Target, bacterial 2-amino-3-ketobutyrate coenzyme A ligase: MRQRSRPYLFSNTLAPAVAAGSIKAIELIENDTFLRDKLFENTKLFASLISDIGLEAEFKGSPIIPIMLYDEHKAVKMARLMYESGVYVVAFSYPVVPKGKARIRTQMSAALSTDDIRFVVEKFKEAKAKM

Starting minibinder: SNEEDIAMLEFFLEAVKNGGGIIVNKKYIERLKKLIPEVVELMDKVQENQEDPEKVKELEEEIEKLLEEEIERKLNQ

Co-folded model of the target and the binder:
Amino acid sequence: MRQRSRPYLFSNTLAPAVAAGSIKAIELIENDTFLRDKLFENTKLFASLISDIGLEAEFKGSPIIPIMLYDEHKAVKMARLMYESGVYVVAFSYPVVPKGKARIRTQMSAALSTDDIRFVVEKFKEAKAKM
Amino acid sequence: SNEEDIAMLEFFLEAVKNGGGIIVNKKYIERLKKLIPEVVELMDKVQENQEDPEKVKELEEEIEKLLEEEIERKLNQ
């Protein structure tokens, strides 16, 4: 929820650099830092939990976490199982990514709670078991 | 509630623009269906066409357009 003095992070629409001396500019910088830190924490948690259930995910400082499945059919099947469980994800396969490098690409958000992240990971665990 | 809907729509729009979102539970999908049922219909079509990356790209661009239009509509209320 946006407050007068605390804008929140959306996509690439938030201002990265702000002119010095503006009360509004200072408020934007402070809110951006909070949301950026929350995004980083959420992404780190997600990658850790995904790894704990035996799926290949690597946190490299980006909120985009690929879950590597390699086989196109496995990626498509997992994406469908996830959607049936209430989690919208998309499989990426050739030619969008190199052949044999199929994956589910996820993006974290500062808006996700810890409970939301744990729910998603549990659904990935259930989907993995059905593979 | 209007601000909560805008935040949800912008979250989903960001995820779609980056090639795959996470909608974390059925409550969000149910709310999205109430706001823009056409988007959920397109999400169903994405799942039906996951073997066709070019078709998925086309469908997600349509989803993006619809989400942007609804966000704009709500901001103008």

All structures and binding outcomes here are model predictions, not measurements.

## Variant 1: Q50M

With Q50M, the binder is predicted to bind more strongly than the starting design. In a binder loop, Q50 rests against target V76 and hydrogen bonds to the backbone of V89 and A91. Methionine gives up those bonds and settles among target V76, A79, R80, V90 and A91, a largely nonpolar patch that probably suits a flexible hydrophobic side chain. This variant becomes the parent, the best design so far, on which further substitutions are made.

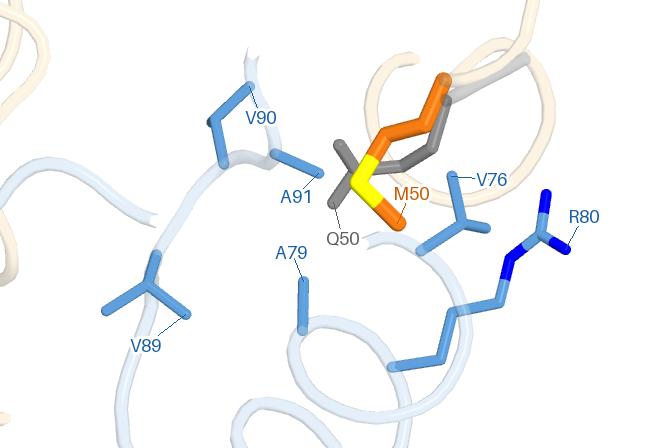
Q50M, with the old side chain in gray, the new one in orange, and target V76, A79, R80, V89, V90 and A91 in blue. The close-ups each come from a single predicted structure, whose polar contacts are dashed; the discussion ignores those that don't recur across predictions.

## Variant 2: Q47K

For Q47K, the computed verdict is strongly destabilizing for binding. In binder helix 3, lysine keeps glutamine's contact with target Y83 and its backbone hydrogen bond to R80, but loses the bond to the V89 backbone. The pose shifts, breaking the hydrogen bond from binder N18 to target Q107. A positive charge so close to target R80 is a plausible cause, and the parent stays.

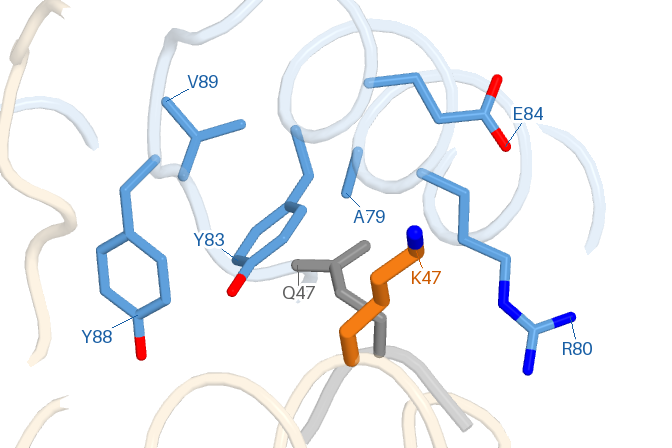
Q47K beside target R80, Y83, Y88 and V89.

## Variant 3: D44P

Relative to the parent, D44P seems in the model to greatly disfavor complex formation. Binder D44 hydrogen bonds to target Y83 from helix 3, whereas the variant cannot be placed reliably on the target. Proline lacks the amide hydrogen that a helix relies on, so it may distort this part of the binding surface. It is dropped.

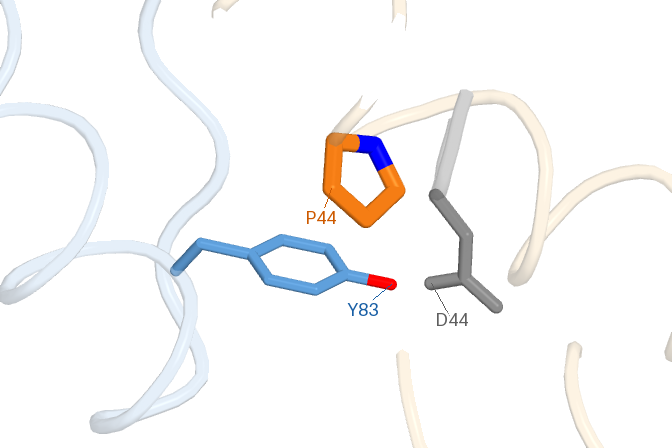
D44P next to target Y83.

## Variant 4: G20Q and E48Q

Following G20Q and E48Q, the binder is expected to bind about as tightly as the parent. Loop residue G20 only grazes the target, while Q20 lies against target strand residues I64, R105 and Q107. In binder helix 3, Q48 makes a backbone hydrogen bond to target R80. However, the pose moves and binder N18 loses its bond to target Q107, perhaps offsetting the gains. Neither substitution is kept.

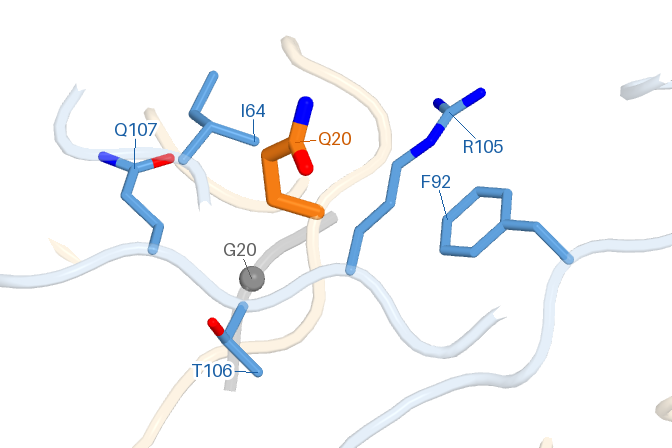
G20Q with target I64, R105 and Q107.

## Variant 5: N25T and M43F

From what the model says, N25T with M43F likely diminishes binding. Binder loop position 25 has only marginal contact before and after. In helix 3, M43 touches both target Y83 and Y88, but F43 keeps only Y88, and the binder repositions. A rigid ring may fit these tyrosines less well than methionine, although the two substitutions are not separated here. Both are discarded.

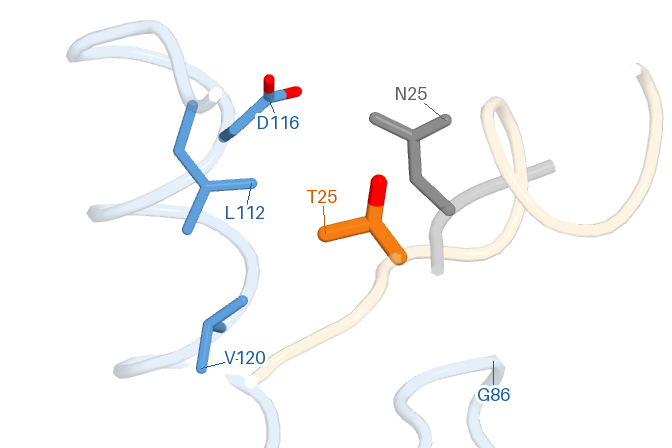
N25T near target G86, L112, D116 and V120, with the old binder laid onto the new pose.

## Variant 6: M8L and I23Q

If the parent takes M8L and I23Q, it is predicted to bind less strongly. Neither residue at position 8, in binder helix 1, makes lasting contact. Loop residue I23 sits against target L112 and V120. Glutamine keeps V120, reaches T106, Q107 and M108, and hydrogen bonds to the Q107 backbone, but leaves L112. Placing an amide in hydrophobic surroundings may cost more than the bond returns, though M8L could also contribute. The parent is retained.

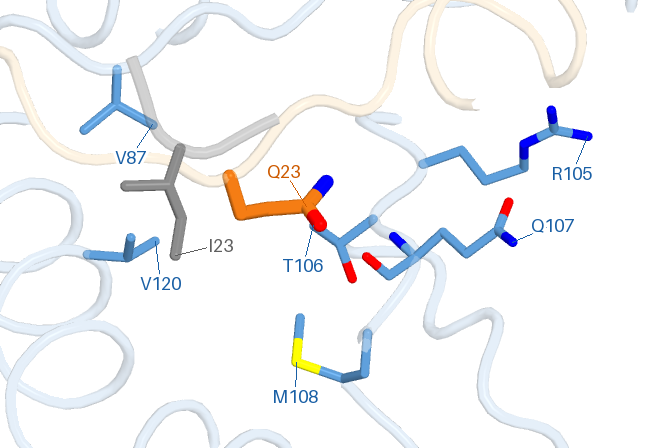
I23Q among target T106, Q107, M108 and V120, with the old binder superimposed on the new pose.

## Variant 7: E14K and L75F

The predicted verdict on E14K with L75F is neutral for binding. In binder helix 1, position 14 only brushes target Q107 with either charge. In helix 4, F75 reaches target R6 where leucine had no stable partner, and binder Y28 picks up target L112. These additions bring no evident benefit, and the pair is not carried forward.

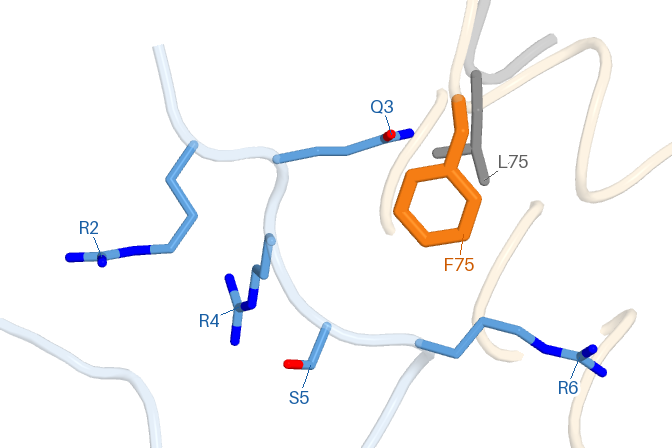
L75F alongside target residues R2 to R6.

## Variant 8: S1T and D44Q

Compared with the parent, S1T and D44Q appear to leave modelled complex formation unaffected. The binder's first residue has no persistent contact in either form. Q44 loses the hydrogen bond that aspartate makes to target Y83, suggesting that this bond is dispensable and that D44P suffers mainly from its effect on the helix. The parent is unchanged.

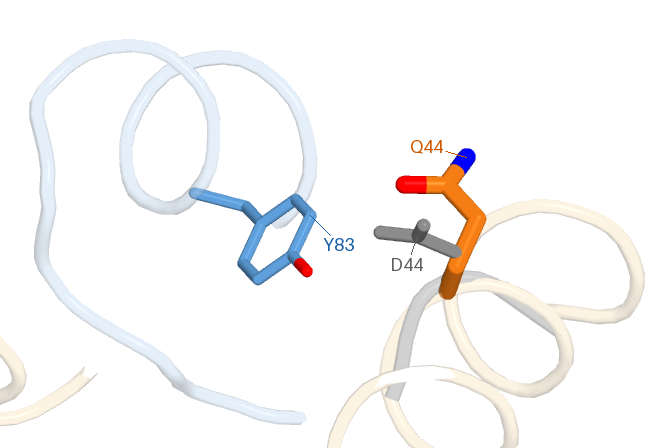
D44Q beside target Y83.

## Variant 9: M8W and G20A

Following M8W and G20A, the binder is predicted to bind more tightly. W8 reaches target A111, giving this helix 1 position a partner that methionine lacked. A20, like glycine, only skims the target strand from R105 to Q107, while binder F11 gains contact with target Q107 and M108. The large indole may help seat helix 1, and alanine may stiffen the loop, but neither is tested alone. Both enter the new parent.

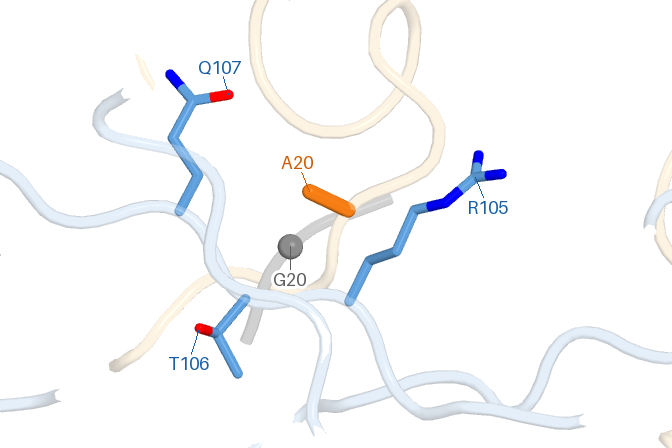
G20A by target R105, T106 and Q107.

## Variant 10: Q47M

According to the model, Q47M likely has no effect on binding. Methionine loses the hydrogen bond to the target V89 backbone, keeps the contacts with Y83 and Y88, and adds packing against R80. Lysine loses the same bond and fares far worse, which points to its charge as the likelier problem. The parent keeps Q47.

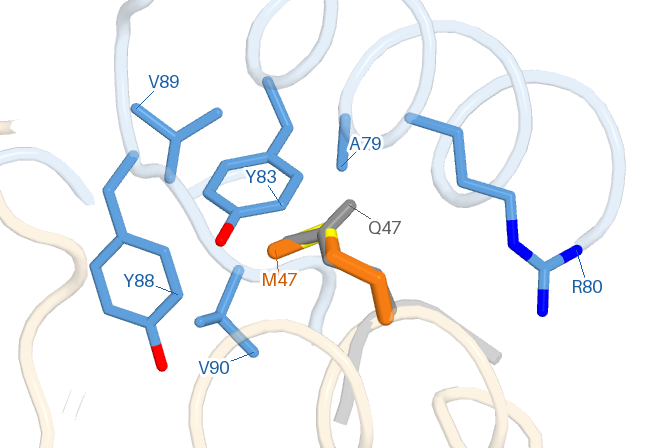
Q47M among target R80, Y83, Y88 and V89.

## Variant 11: N25S

With N25S, the binder is expected to bind just as strongly. In this parent, loop residue N25 lies at the edge of contact with target G86 and D116, whereas serine rests on target F119. Exchanging these small polar side chains seems to matter little, and the substitution is not adopted.

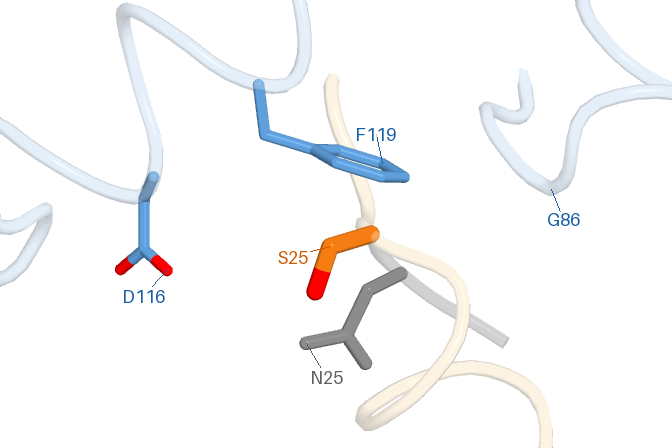
N25S with target G86, D116 and F119.

## Variant 12: F12Y

For F12Y, the computed verdict is neutral. F12 in binder helix 1 leans on target Y88, while tyrosine holds no consistent contact. The contacts do not explain why that loss is tolerated. F12 stays.

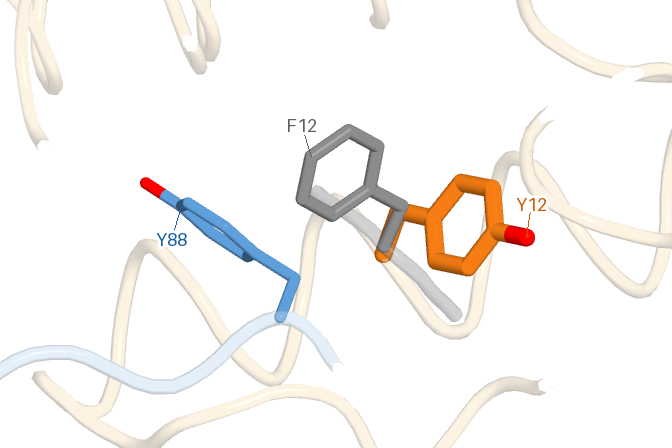
F12Y near target Y88.

## Variant 13: F11D, K26R, Q47M and E60H

Relative to the parent, F11D, K26R, Q47M and E60H together are predicted to favor complex formation. In binder helix 1, D11 gives up phenylalanine's contacts with target Q107 and M108, but stays against S109 and now hydrogen bonds to it. In helix 2, R26 turns a glancing contact with target G86 into a hydrogen bond between backbones. M47 again lies against target R80, Y83 and Y88. In helix 4, H60 hydrogen bonds to target Y88, where the parent's E60 only brushes V90 and F92.

Q47M alone is neutral, so the gain probably involves the other substitutions and their new polar contacts, though none can be singled out. All four pass into the new parent.

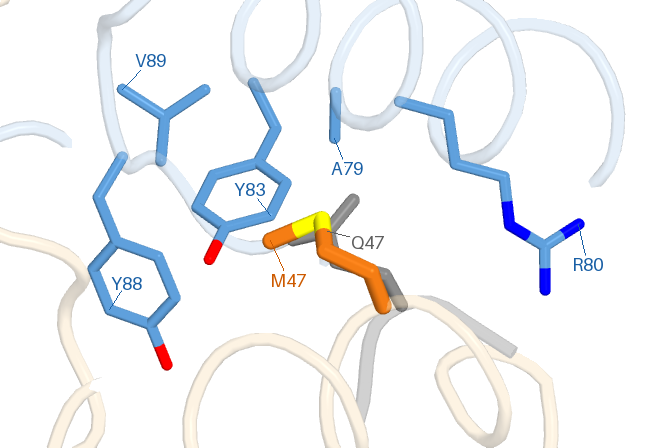
Q47M surrounded by target A79, R80, Y83, Y88 and V89.

## Variant 14: N25S and E61K

After N25S and E61K, predicted binding is about as tight as the parent's. Binder N25 now hydrogen bonds to target D116 and touches F119, and serine loses both without apparent cost. Position 61 in binder helix 4 does not steadily engage the target with either charge. Neither substitution is kept.

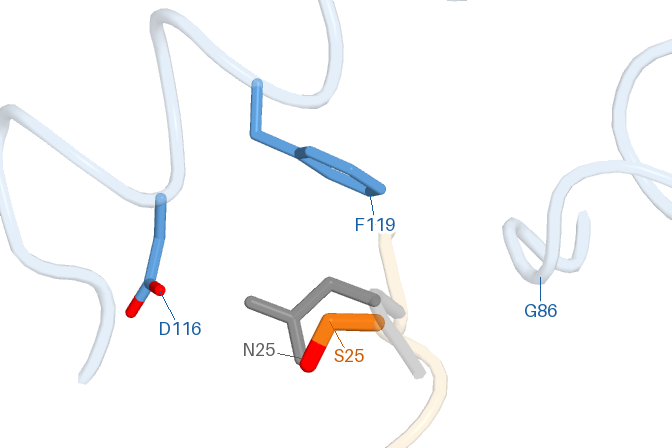
N25S close to target G86, D116 and F119.

## Variant 15: N25S and E30K

The model suggests that N25S with E30K has no real effect on binding. Serine again gives up target D116 and F119, and position 30 in binder helix 2 has no lasting partner before or after. This supports the view that the N25 contacts are optional. The parent remains.

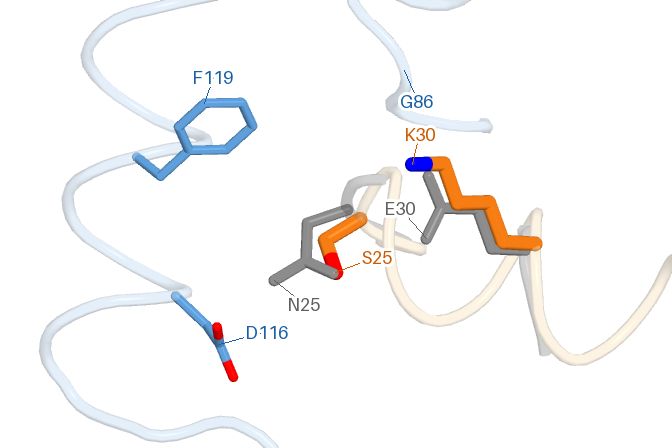
The N25S and E30K variant, with target G86, D116 and F119.

## Variant 16: H60L

If the parent takes H60L, it is predicted to bind far less strongly. Leucine cannot hydrogen bond to target Y88 and lies against F92 instead. Binder V46 gains target V90, but binder F12, I29 and M43 lose their respective contacts with target Y88, G86 and Y83. A polar residue here may help keep the surrounding interface aligned. The lost bond is probably not the whole cause, since an earlier parent with E60 also lacks it. H60 is retained.

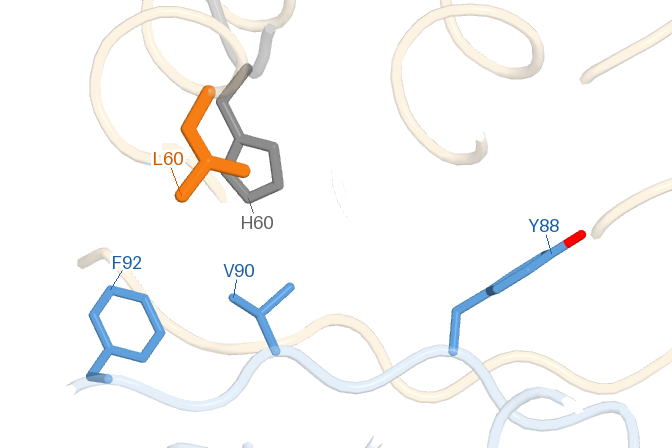
H60L with target Y88, V90 and F92.

## Variant 17: V24L

Against the parent, V24L seems to leave computed complex formation unchanged. In the binder loop, V24 lightly touches target G86 to Y88, while L24 forms a backbone-to-backbone hydrogen bond with Y88. Binder V46 loses its contact with that same tyrosine, which may cancel the gain. V24 stays.

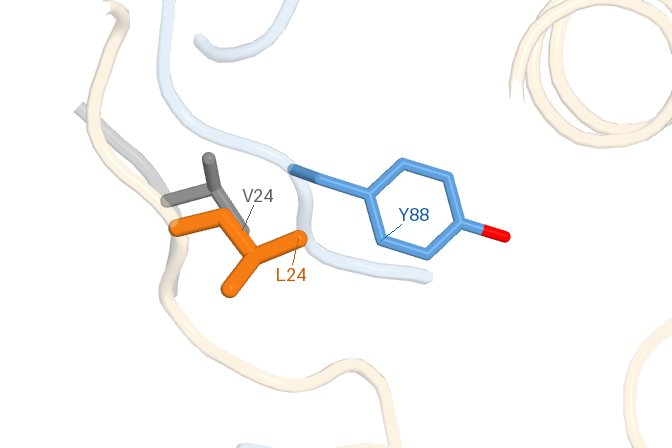
V24L next to target Y88.

## Variant 18: A15E, V46N, E48D and P53K

The predicted verdict on A15E, V46N, E48D and P53K together is strongly destabilizing. In the parent, A15 in helix 1 meets target Q107, V46 in helix 3 meets target Y88, and P53 in helix 4 meets target V96, while binder E48 hardly reaches target R80. The variant has no dependable binding arrangement. Making three nonpolar contact residues polar or charged is a likely cause, although their shares are unknown. The set is dropped.

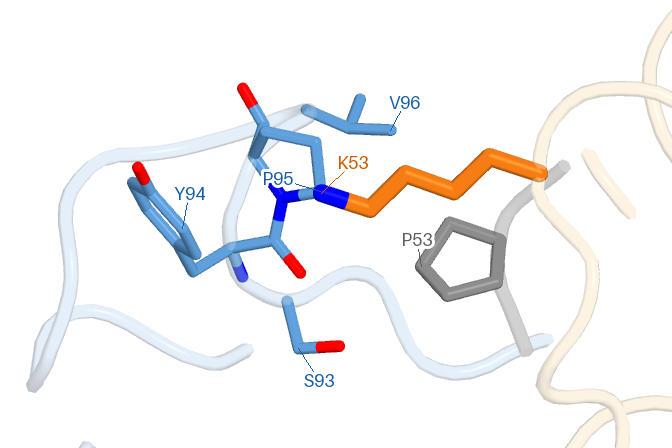
P53K near target S93, Y94, P95 and V96, with the variant laid onto the earlier design's pose.

## Variant 19: A15F, G19E, I22V and M43W

From what the model says, combining A15F, G19E, I22V and M43W likely diminishes binding greatly. In the parent, binder A15 fits against target Q107 and binder M43 against target Y83 and Y88, while loop residues G19 and I22 make only faint contact. No trustworthy complex emerges for the variant. Bulky rings may crowd the interface, and losing glycine may strain the loop, but the cause is not isolated. None is kept.

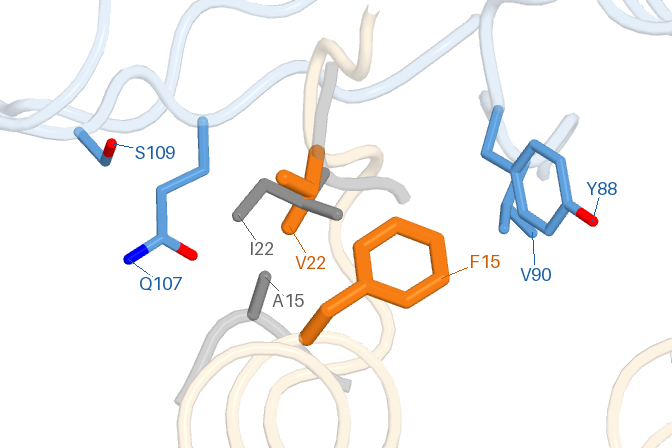
I22V and A15F with target Y88, V90, Q107 and S109.

## Final design and target preferences

The best design is variant 13, which carries M8W, F11D, G20A, K26R, Q47M, Q50M and E60H. It is predicted to bind far better than the starting design, with a confidently modelled interface.

Final sequence: SNEEDIAWLEDFLEAVKNGAGIIVNRKYIERLKKLIPEVVELMDKVMENMEDPEKVKELHEEIEKLLEEEIERKLNQ

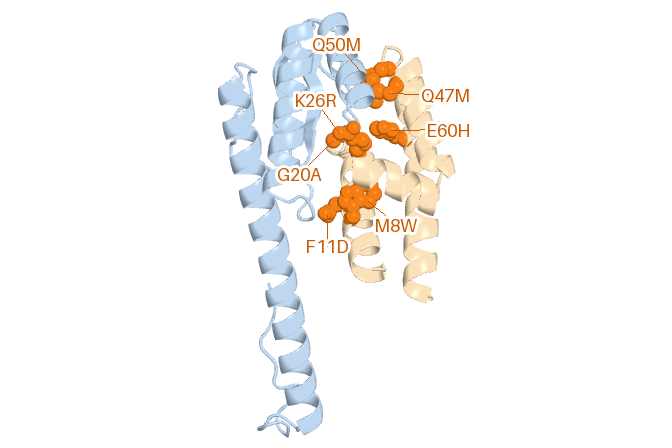
The whole final complex, with the target in pale blue, the binder in pale orange, and side chains that differ from the start as orange spheres.

The predictions favor a flexible hydrophobic side chain at binder position 50, against target V76, A79, V90 and A91. Methionine there is the only gain traced to a single substitution. Around target Y83 and Y88, they favor methionine or glutamine at binder position 47 and a polar hydrogen-bonding residue such as histidine at 60. Keeping binder M43 and V46 against these tyrosines also looks prudent.

Evidence elsewhere comes from combined substitutions and is less certain. It favors a small residue at binder position 15 against target Q107, a hydrophobic one at 23 against target V120, and proline at 53 against target V96. Binder W8 with A20, and D11 with R26, belong to favorable sets, with D11 supplying a polar partner for target S109. Binder position 25 tolerates serine, and 44 tolerates glutamine.

The clearest things to avoid are lysine at binder position 47 beside target R80, proline at 44 within helix 3, and leucine at 60. The predictions also disfavor making several packed residues polar or much bulkier at once, and an added contact does not by itself mean tighter predicted binding.